# Shaping a minibinder against ApaG

The binder covered a stretch of β-sheet on ApaG, a protein from Gammaproteobacteria. This surface offered an exposed strand edge, hydrophobic side chains beside it, and charged residues around the rim.

Target sequence: MDSADKVFVHVMPHYMAEESNADKNRYVFSYTVSITNETEQPVQLMSRHWIITNGETLATQEVRGDGVVGQQPIIQPGDSYTYTSGTVMEAPVGTMHGRYTMLDQDGEFFDVSIPVFTLAVTNSVH

Starting binder, 63 residues: QGRIYHFEVAPGDLSPEDFLLLIRAFLRVIDAESKEERKRILAEFFEENPDLKKYGYPFEHVL

A model of the two together, with the target as the first chain:
């Protein structure tokens, strides 16, 4: 049984209408990530890789780095790690997906997929 | 055209109000016309909000 099958990633995106400005082609999104460790060992988030796609141009941008904002949290068995981040995009729609590279207690690296989600302007145009 | 600016803030215990302050500061920084103005805006922001200095790391790539 693969450790990656027992580490779960959930993402909740949110359009930030008051911080956005369509006249400047500026669309601000936040997203809250929850990483749940259902393995029997501590796992450490070592690095992240995001792929961000502008839905109008289909241009992509990749973001890579150690941990989350320079931190490499250790997630105990049964626990979750949650954080919120943002993306400023010059389109009203796009997608994000990627992966986390984790390290288990035996010193083995494994990847956990971040499922694709949509960043989209909703009916909050006020 | 079509640019994407990515901004990450951890840990996940940041209040919604403080997250808004950070995002608004980030927007002011990317709108600035010079590197000197970006540095000034950010320095002023953290002077006014010293408890948020630990989140300065995400701004380094736009300075």
């Amino acid at each position: 049984m693969d450790s990656a099958d027992k580490v779960f990633v959930h993402v909740m995106p949110h359009y930030m209408a008051e911080e956005s400005n369509a006249d400047k082609n500026r669309y601000v999104f936040s997203y809250t990530v929850s990483i749940t460790n259902e393995t029997e060992q501590p796992v450490q988030l070592m690095s992240r890789h995001w792929i961000i796609t502008n839905g109008e141009t289909l241009a992509t941008q990749e973001v890579r780095g150690d941990g989350v904002v320079g931190q490499q949290p250790i997630i105990q068995p049964g626990d979750s790690y949650t954080y919120t981040s943002g993306t400023v995009m010059e389109a009203p729609v796009g997608t994000m997906h990627g992966r986390y590279t984790m390290l288990d207690q035996d010193g083995e690296f494994f990847d956990v997929s971040i499922p694709v989600f949509t960043l989209a302007v909703t009916n909050s145009v006020h | 055209q079509g640019r994407i600016y990515h901004f990450e803030v951890a840990p996940g215990d940041l209040s919604p109000e403080d997250f808004l302050l950070l995002i608004r500061a980030f927007l002011r920084v990317i709108d600035a016309e010079s590197k000197e103005e970006r540095k000034r805006i950010l320095a002023e922001f953290f002077e006014e909000n010293p408890d948020l200095k630990k989140y300065g790391y995400p701004f380094e790539h736009v300075l």

At the outset, the binder's first strand paired with the target's backbone at Gly86, Val88 and Glu90, while its first helix lay across the target's Met16, Glu19 and Val28. All structures and outcomes here came from computer prediction, with nothing measured at the bench. Each candidate was made by mutating the template, the best binder so far, and was compared with it.

## 1. Y5L+E8I

Y5L+E8I ranked about level with the starting design, which remained the template. On the binder's strand, Leu5 lost tyrosine's backbone pairing and packing with the target's Val88. In the following loop, Ile8 gave up glutamate's salt bridge to the target's Arg48 but formed backbone hydrogen bonds with Ser85 and Gly86, which may have compensated.

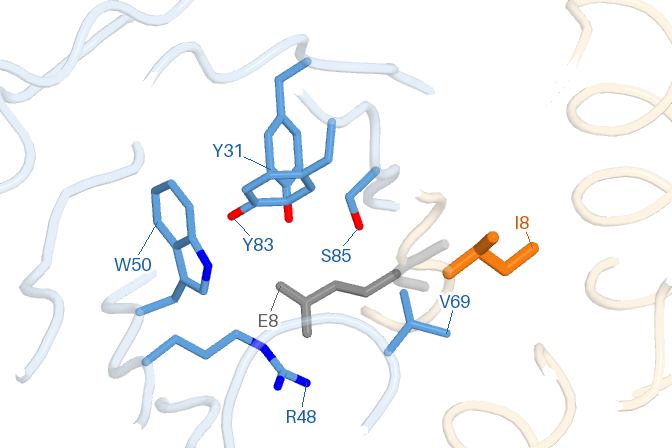
E8I near the target's Arg48, Trp50 and Ser85, with the old side chain in gray, the new one in orange and target residues in blue. Dashes in these pictures mark polar contacts in a single prediction; only those that persist from model to model count as bonds in the text.

## 2. P11A

P11A made no appreciable difference in silico and was not kept. The binder's loop proline had only grazed the target around Gln71 and Tyr83. Alanine settled against Tyr83, and the binder's Tyr57 gained a hydrogen bond to the backbone of the target's Val69, but neither contact improved the ranking.

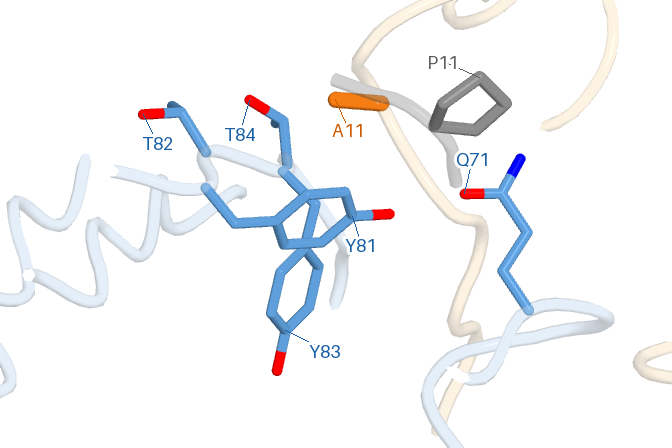
P11A beside the target's Gln71, Tyr81 and Tyr83.

## 3. R3S+Y5S+E8R+F19W

R3S+Y5S+E8R+F19W brought a large predicted loss, and the binder could not be placed reliably. Its Arg3 and Tyr5 had held the target's Glu90 and Val88, and its Phe19 had rested against Met16 and Ser85. Replacing Glu8 with arginine would put a positive charge near the target's Arg48, though any of the four mutations could have contributed.

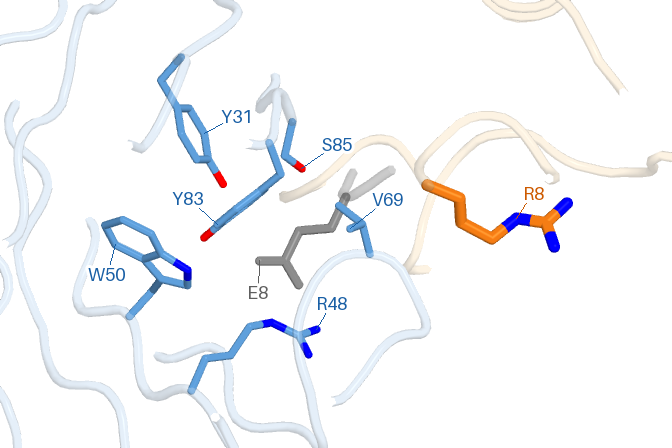
E8R with the target's Arg48, Trp50 and Ser85.

## 4. Y5D+H6F+F7W+F26V

Y5D+H6F+F7W+F26V ranked worse, with no dependable binding arrangement. Three consecutive strand residues changed, including the binder's His6, which had hydrogen-bonded to the target's Tyr31. The binder's Tyr5 and helical Phe26 had both covered the target's Val88, and a charged aspartate and a small valine probably made poorer partners for it.

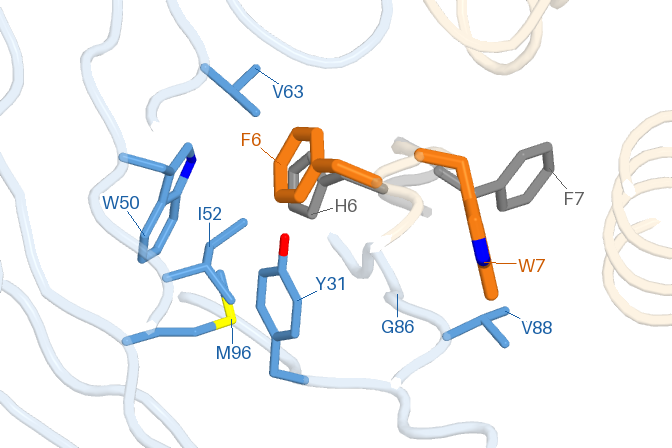
H6F and F7W near the target's Tyr31, Ile52, Val63 and Gly86.

## 5. V9P+G12S+I23L+E60D

V9P+G12S+I23L+E60D outperformed the template by a wide margin in silico and replaced it. In the binder's first helix, Ile23 had hardly reached the target, whereas Leu23 fitted against the target's Met16 and Val28. Leucine branches farther from the backbone, which may have suited this hydrophobic patch.

The binder's Pro9 and Ser12 made only glancing contacts, and position 60 had no steady contact before or after. Proline may have stiffened the loop, but no mutation was tested alone.

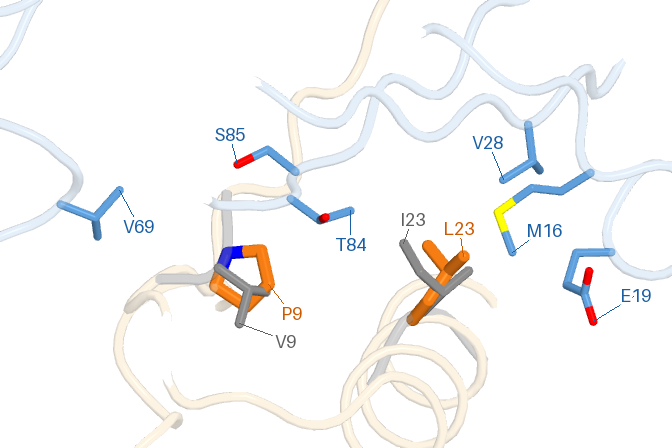
I23L and V9P with the target's Met16, Val28, Thr84 and Ser85.

## 6. F7N+L20R

F7N+L20R ranked far worse. The binder's Phe7 had both paired with and leaned against the target's Gly86, while Asn7 held no steady contact. On the helix, Arg20 added a salt bridge to the target's Glu19, which leucine had simply rested against. That bridge came with a different docking arrangement and did not rescue the design.

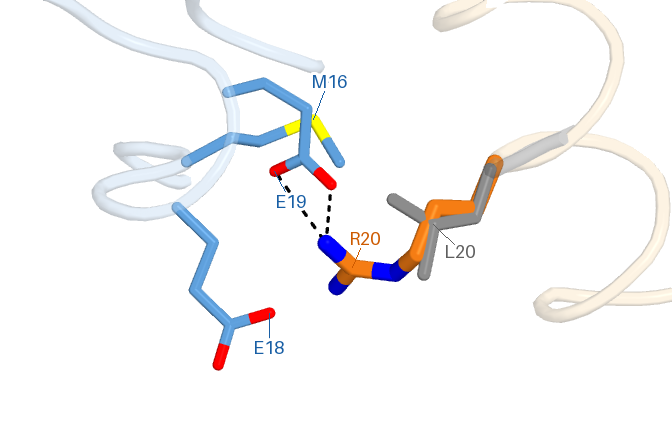
L20R beside the target's Met16, Glu18 and Glu19.

## 7. F7E+Y57T

With F7E+Y57T, the predicted loss was large. The binder's Glu7 let go of the target's Gly86, and Thr57, in the third helix, lost tyrosine's contact with Val69. The binder shifted, and its N-terminus lost hydrogen bonds to the target's Asn54 and Glu90. Glycine leaves a flat, exposed patch that an aromatic ring probably covered better than a carboxylate could.

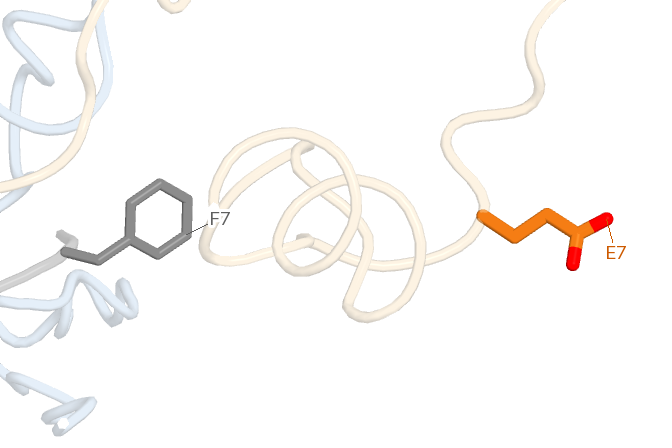
F7E with the old binder laid onto the new pose and no target residue close enough to draw.

## 8. E8F

E8F alone underperformed the template badly in silico. The binder's Phe8 found hydrophobic contacts with the target's Val63 and Val69 but surrendered the salt bridge to Arg48, and the binder's Tyr5 lost its packing against the target's Val88. Isoleucine had been tolerated here alongside Y5L on the starting design, so the ring's bulk may have mattered as well as the missing charge.

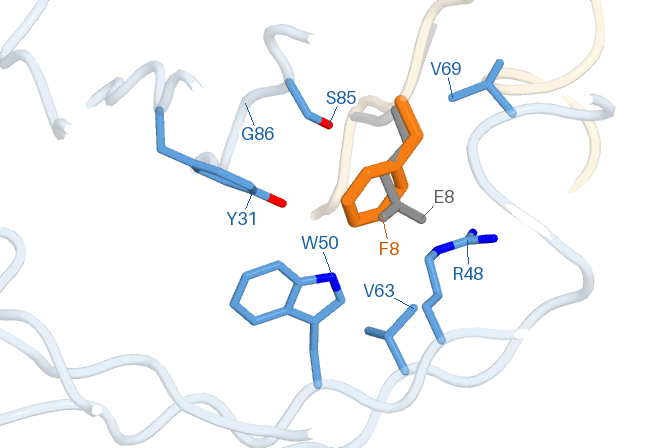
E8F among the target's Arg48, Trp50, Val63 and Val69.

## 9. I4M+R24E

I4M+R24E ranked much worse. On the binder's strand, Met4 retained isoleucine's contacts with the target's Ile52, Gln61 and Met89 and even extended them. On the helix, Glu24 replaced arginine's salt bridge to the target's Glu19 with two negative charges close together. That repulsion seemed the likelier cause.

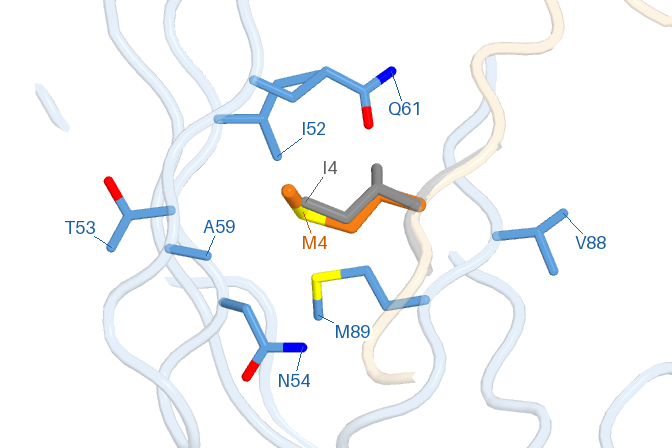
I4M near the target's Ile52, Asn54, Gln61 and Met89.

## 10. Y5K+F7H+L20Q+R24M

Y5K+F7H+L20Q+R24M gave a steep predicted loss. The binder docked differently, its Lys5 and His7 leaving the target's Val88 and Gly86 for the vicinity of Gln44 and Ile74. Its Gln20 hydrogen-bonded to the target's Glu19, but neutral Met24 could not replace arginine's salt bridge there. Losing both strand pairing and a charge pair may have freed the binder to move.

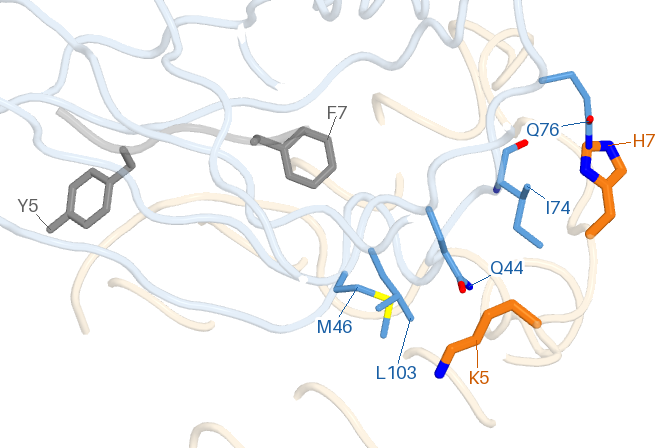
Y5K and F7H near the target's Gln44 and Ile74, with the old binder laid onto the new pose.

## 11. A10K+L23R

A10K+L23R fell far below the template in the ranking. The binder's Lys10, like the alanine before it, merely brushed the target. Its Arg23 abandoned leucine's contacts with the target's Met16 and Val28 and formed a salt bridge with Glu19. An extra charge pair was apparently a poor trade for covering that hydrophobic patch.

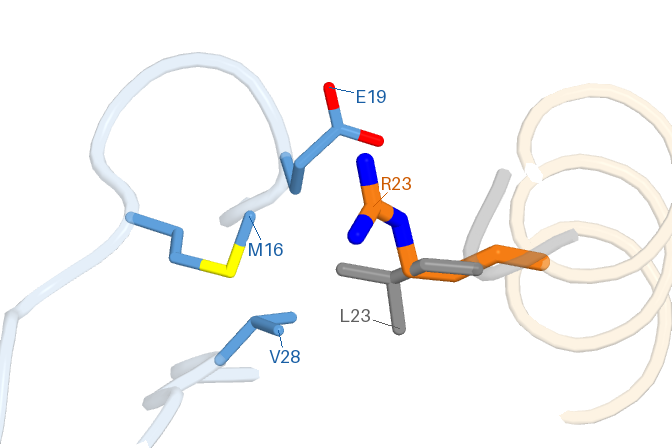
L23R with the target's Met16, Glu19 and Val28.

## 12. Q1K+R3Q+I4L+L20K

Q1K+R3Q+I4L+L20K substantially underperformed in silico. The binder's Leu4 preserved isoleucine's contacts, position 1 stayed peripheral, and Lys20 lay against the target's Met16 instead of Glu19. The clearest casualty was at position 3, where glutamine lost arginine's salt bridge and backbone hydrogen bonds to the target's Glu90, plausibly loosening that end of the strand.

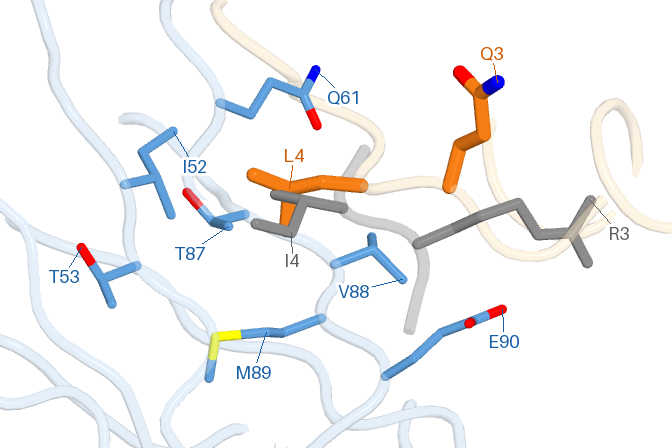
I4L and R3Q beside the target's Ile52, Gln61, Met89 and Glu90.

## 13. H6L+A10P

H6L+A10P produced a predicted gain and became the template. The binder's His6 had by now lost its hydrogen bond to the target's Tyr31 and rested only against Val63. Leu6 reached Ile52, Val63 and Thr87, a largely nonpolar site that seemed to suit it. In the loop, Pro10 pressed against the target's Val69, which alanine had only skimmed. Either mutation, or both, could explain the gain.

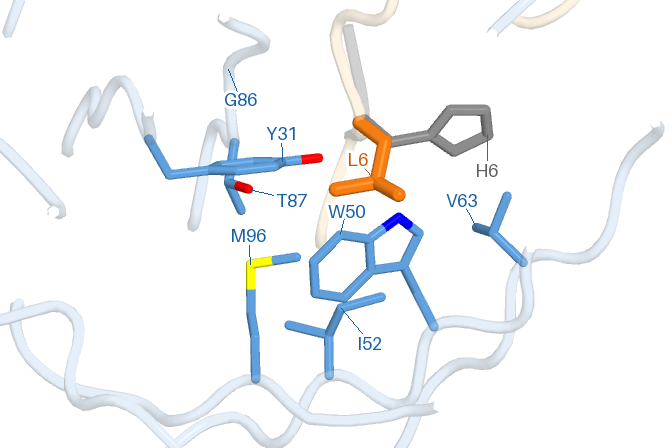
H6L among the target's Tyr31, Ile52, Val63 and Thr87.

## 14. Y5V+R24K+I30L+D31E

Y5V+R24K+I30L+D31E ranked worse. The binder's Leu30 still met the target's Val88, and Glu31 kept aspartate's salt bridges to the target's Lys24 and Arg26. However, the binder's Val5 retained only backbone pairing with Val88, and its own Lys24 lost arginine's bridge to the target's Glu19. Both shorter side chains may have lacked the reach.

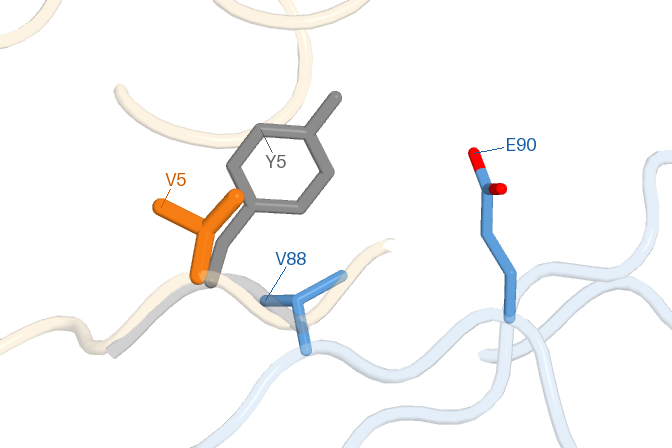
Y5V beside the target's Val88 and Glu90.

## 15. F7L+L23I

F7L+L23I led to a large predicted loss and left the binder's placement uncertain. It removed the ring over the target's Gly86 and restored the isoleucine that had earlier made little contact with the Met16 and Val28 patch. Both replacements were hydrophobic, suggesting that shape mattered at one or both positions.

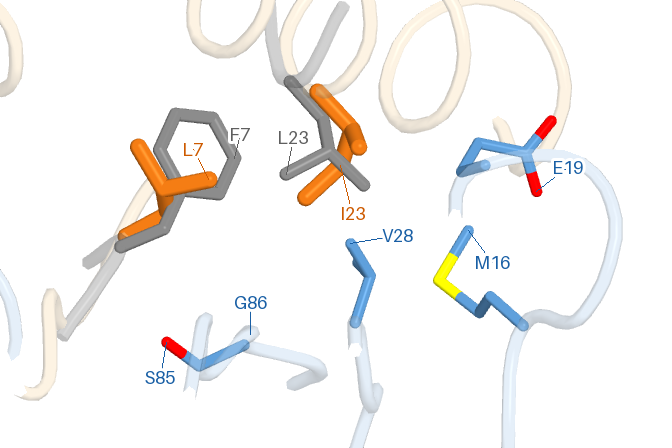
L23I and F7L with the target's Met16, Val28, Ser85 and Gly86.

## 16. F7M+I30E

F7M+I30E ranked far worse, with no trustworthy model of the complex. Flexible methionine replaced the binder's flat ring at the target's Gly86, while glutamate replaced a helical isoleucine that had covered Val88. A charge beside that nonpolar residue was probably unfavorable, but the two effects could not be separated.

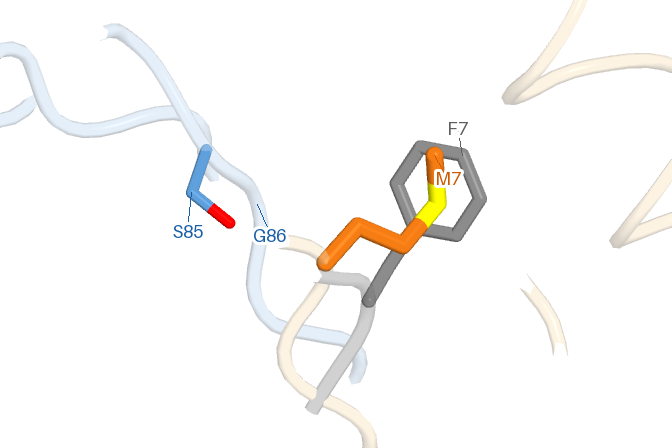
F7M near the target's Ser85 and Gly86.

## 17. Q1S

Q1S outperformed the template in silico and was carried forward. The binder's N-terminal glutamine had made only slight contact with the target's Glu90, whereas Ser1 formed a backbone hydrogen bond to it. The smaller side chain may have let the terminus settle closer, reinforcing the bonds made by the binder's Gly2 and Arg3.

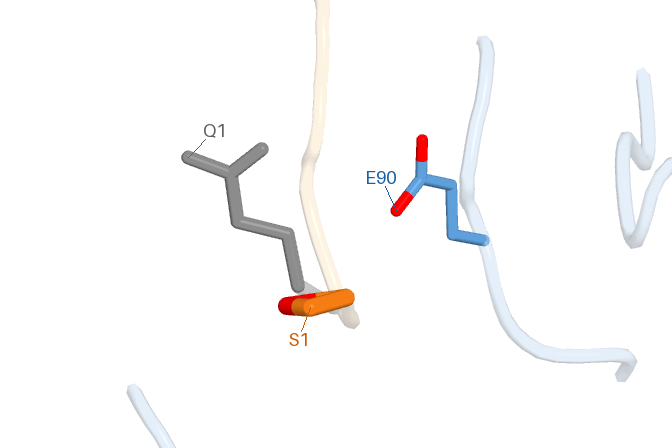
Q1S next to the target's Glu90.

## 18. P11A+I30L

P11A+I30L resulted in a predicted loss. The binder's Pro11 now nestled against the target's Val68 and Tyr83, and alanine lost both contacts. The binder's Leu30 kept the target's Val88 but no longer lay against Arg26. P11A had been neutral on the starting design, so either proline mattered more in the remodeled loop or I30L carried the cost.

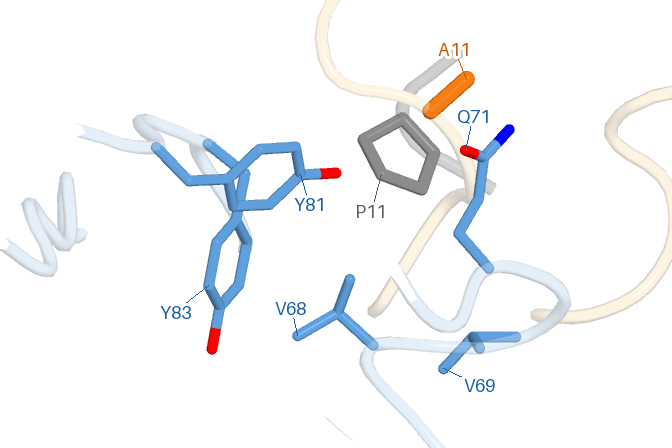
P11A with the target's Val68, Gln71 and Tyr83.

## 19. Y5F+F7R+F19R+R24G

Y5F+F7R+F19R+R24G ranked much worse, and no convincing binding mode emerged. Y5F kept an aromatic ring, but arginines replaced the binder's rings at the target's Gly86 and at Thr84 and Ser85. Glycine removed the side chain that had bridged to the target's Glu19 and may also have destabilized the helix.

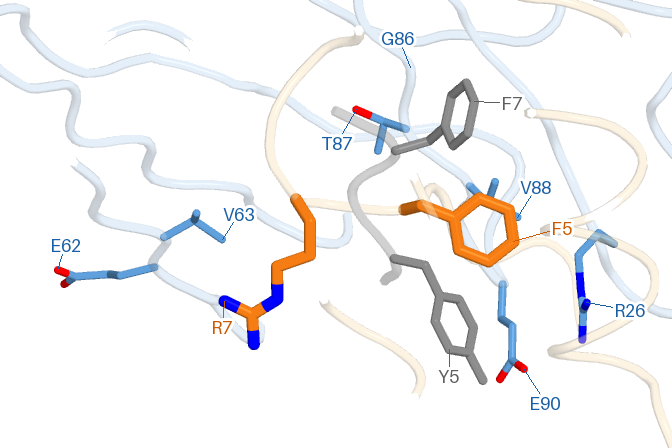
Y5F and F7R near the target's Gly86, Val88 and Glu90, with the variant laid onto the earlier design's pose.

## What this target wants from a binder

The best design was candidate 17, carrying Q1S+H6L+V9P+A10P+G12S+I23L+E60D. It ranked far better than the start, and its interface was predicted with confidence.

Final binder: SGRIYLFEPPPSDLSPEDFLLLLRAFLRVIDAESKEERKRILAEFFEENPDLKKYGYPFDHVL

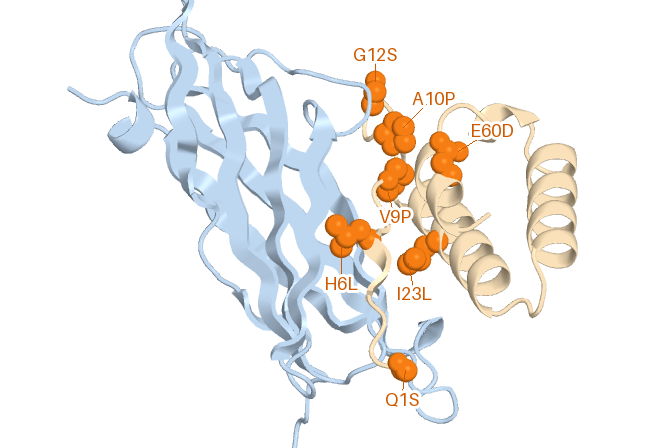
The final complex, with the target in pale blue, the binder in pale orange and side chains that differ from the start as orange spheres.

The predictions favored a binder strand paired with the target's Gly86, Val88 and Glu90, with Ser1 and Arg3 securing its tip. Along it, they favored aliphatic side chains at positions 4 and 6 against the target's Ile52, and aromatic ones at 5 and 7. Every candidate that replaced the binder's Phe7 ranked worse, although each also carried other mutations. In the loop, Glu8 paired with the target's Arg48, and prolines at 10 and 11 met Val69, Val68 and Tyr83.

On the binder's helix, the preferred pattern was Leu23 against the target's Met16 and Val28, Phe19 against Thr84 and Ser85, and hydrophobic Phe26, Leu27 and Ile30 around Val88. Complementary charges flanked these, with the binder's Arg24 facing the target's Glu19 and its Asp31 facing the target's Lys24 and Arg26.

The predictions argued against phenylalanine at binder position 8 and, less directly, against a negative charge near the target's Glu19 or trading hydrophobic contacts for new salt bridges.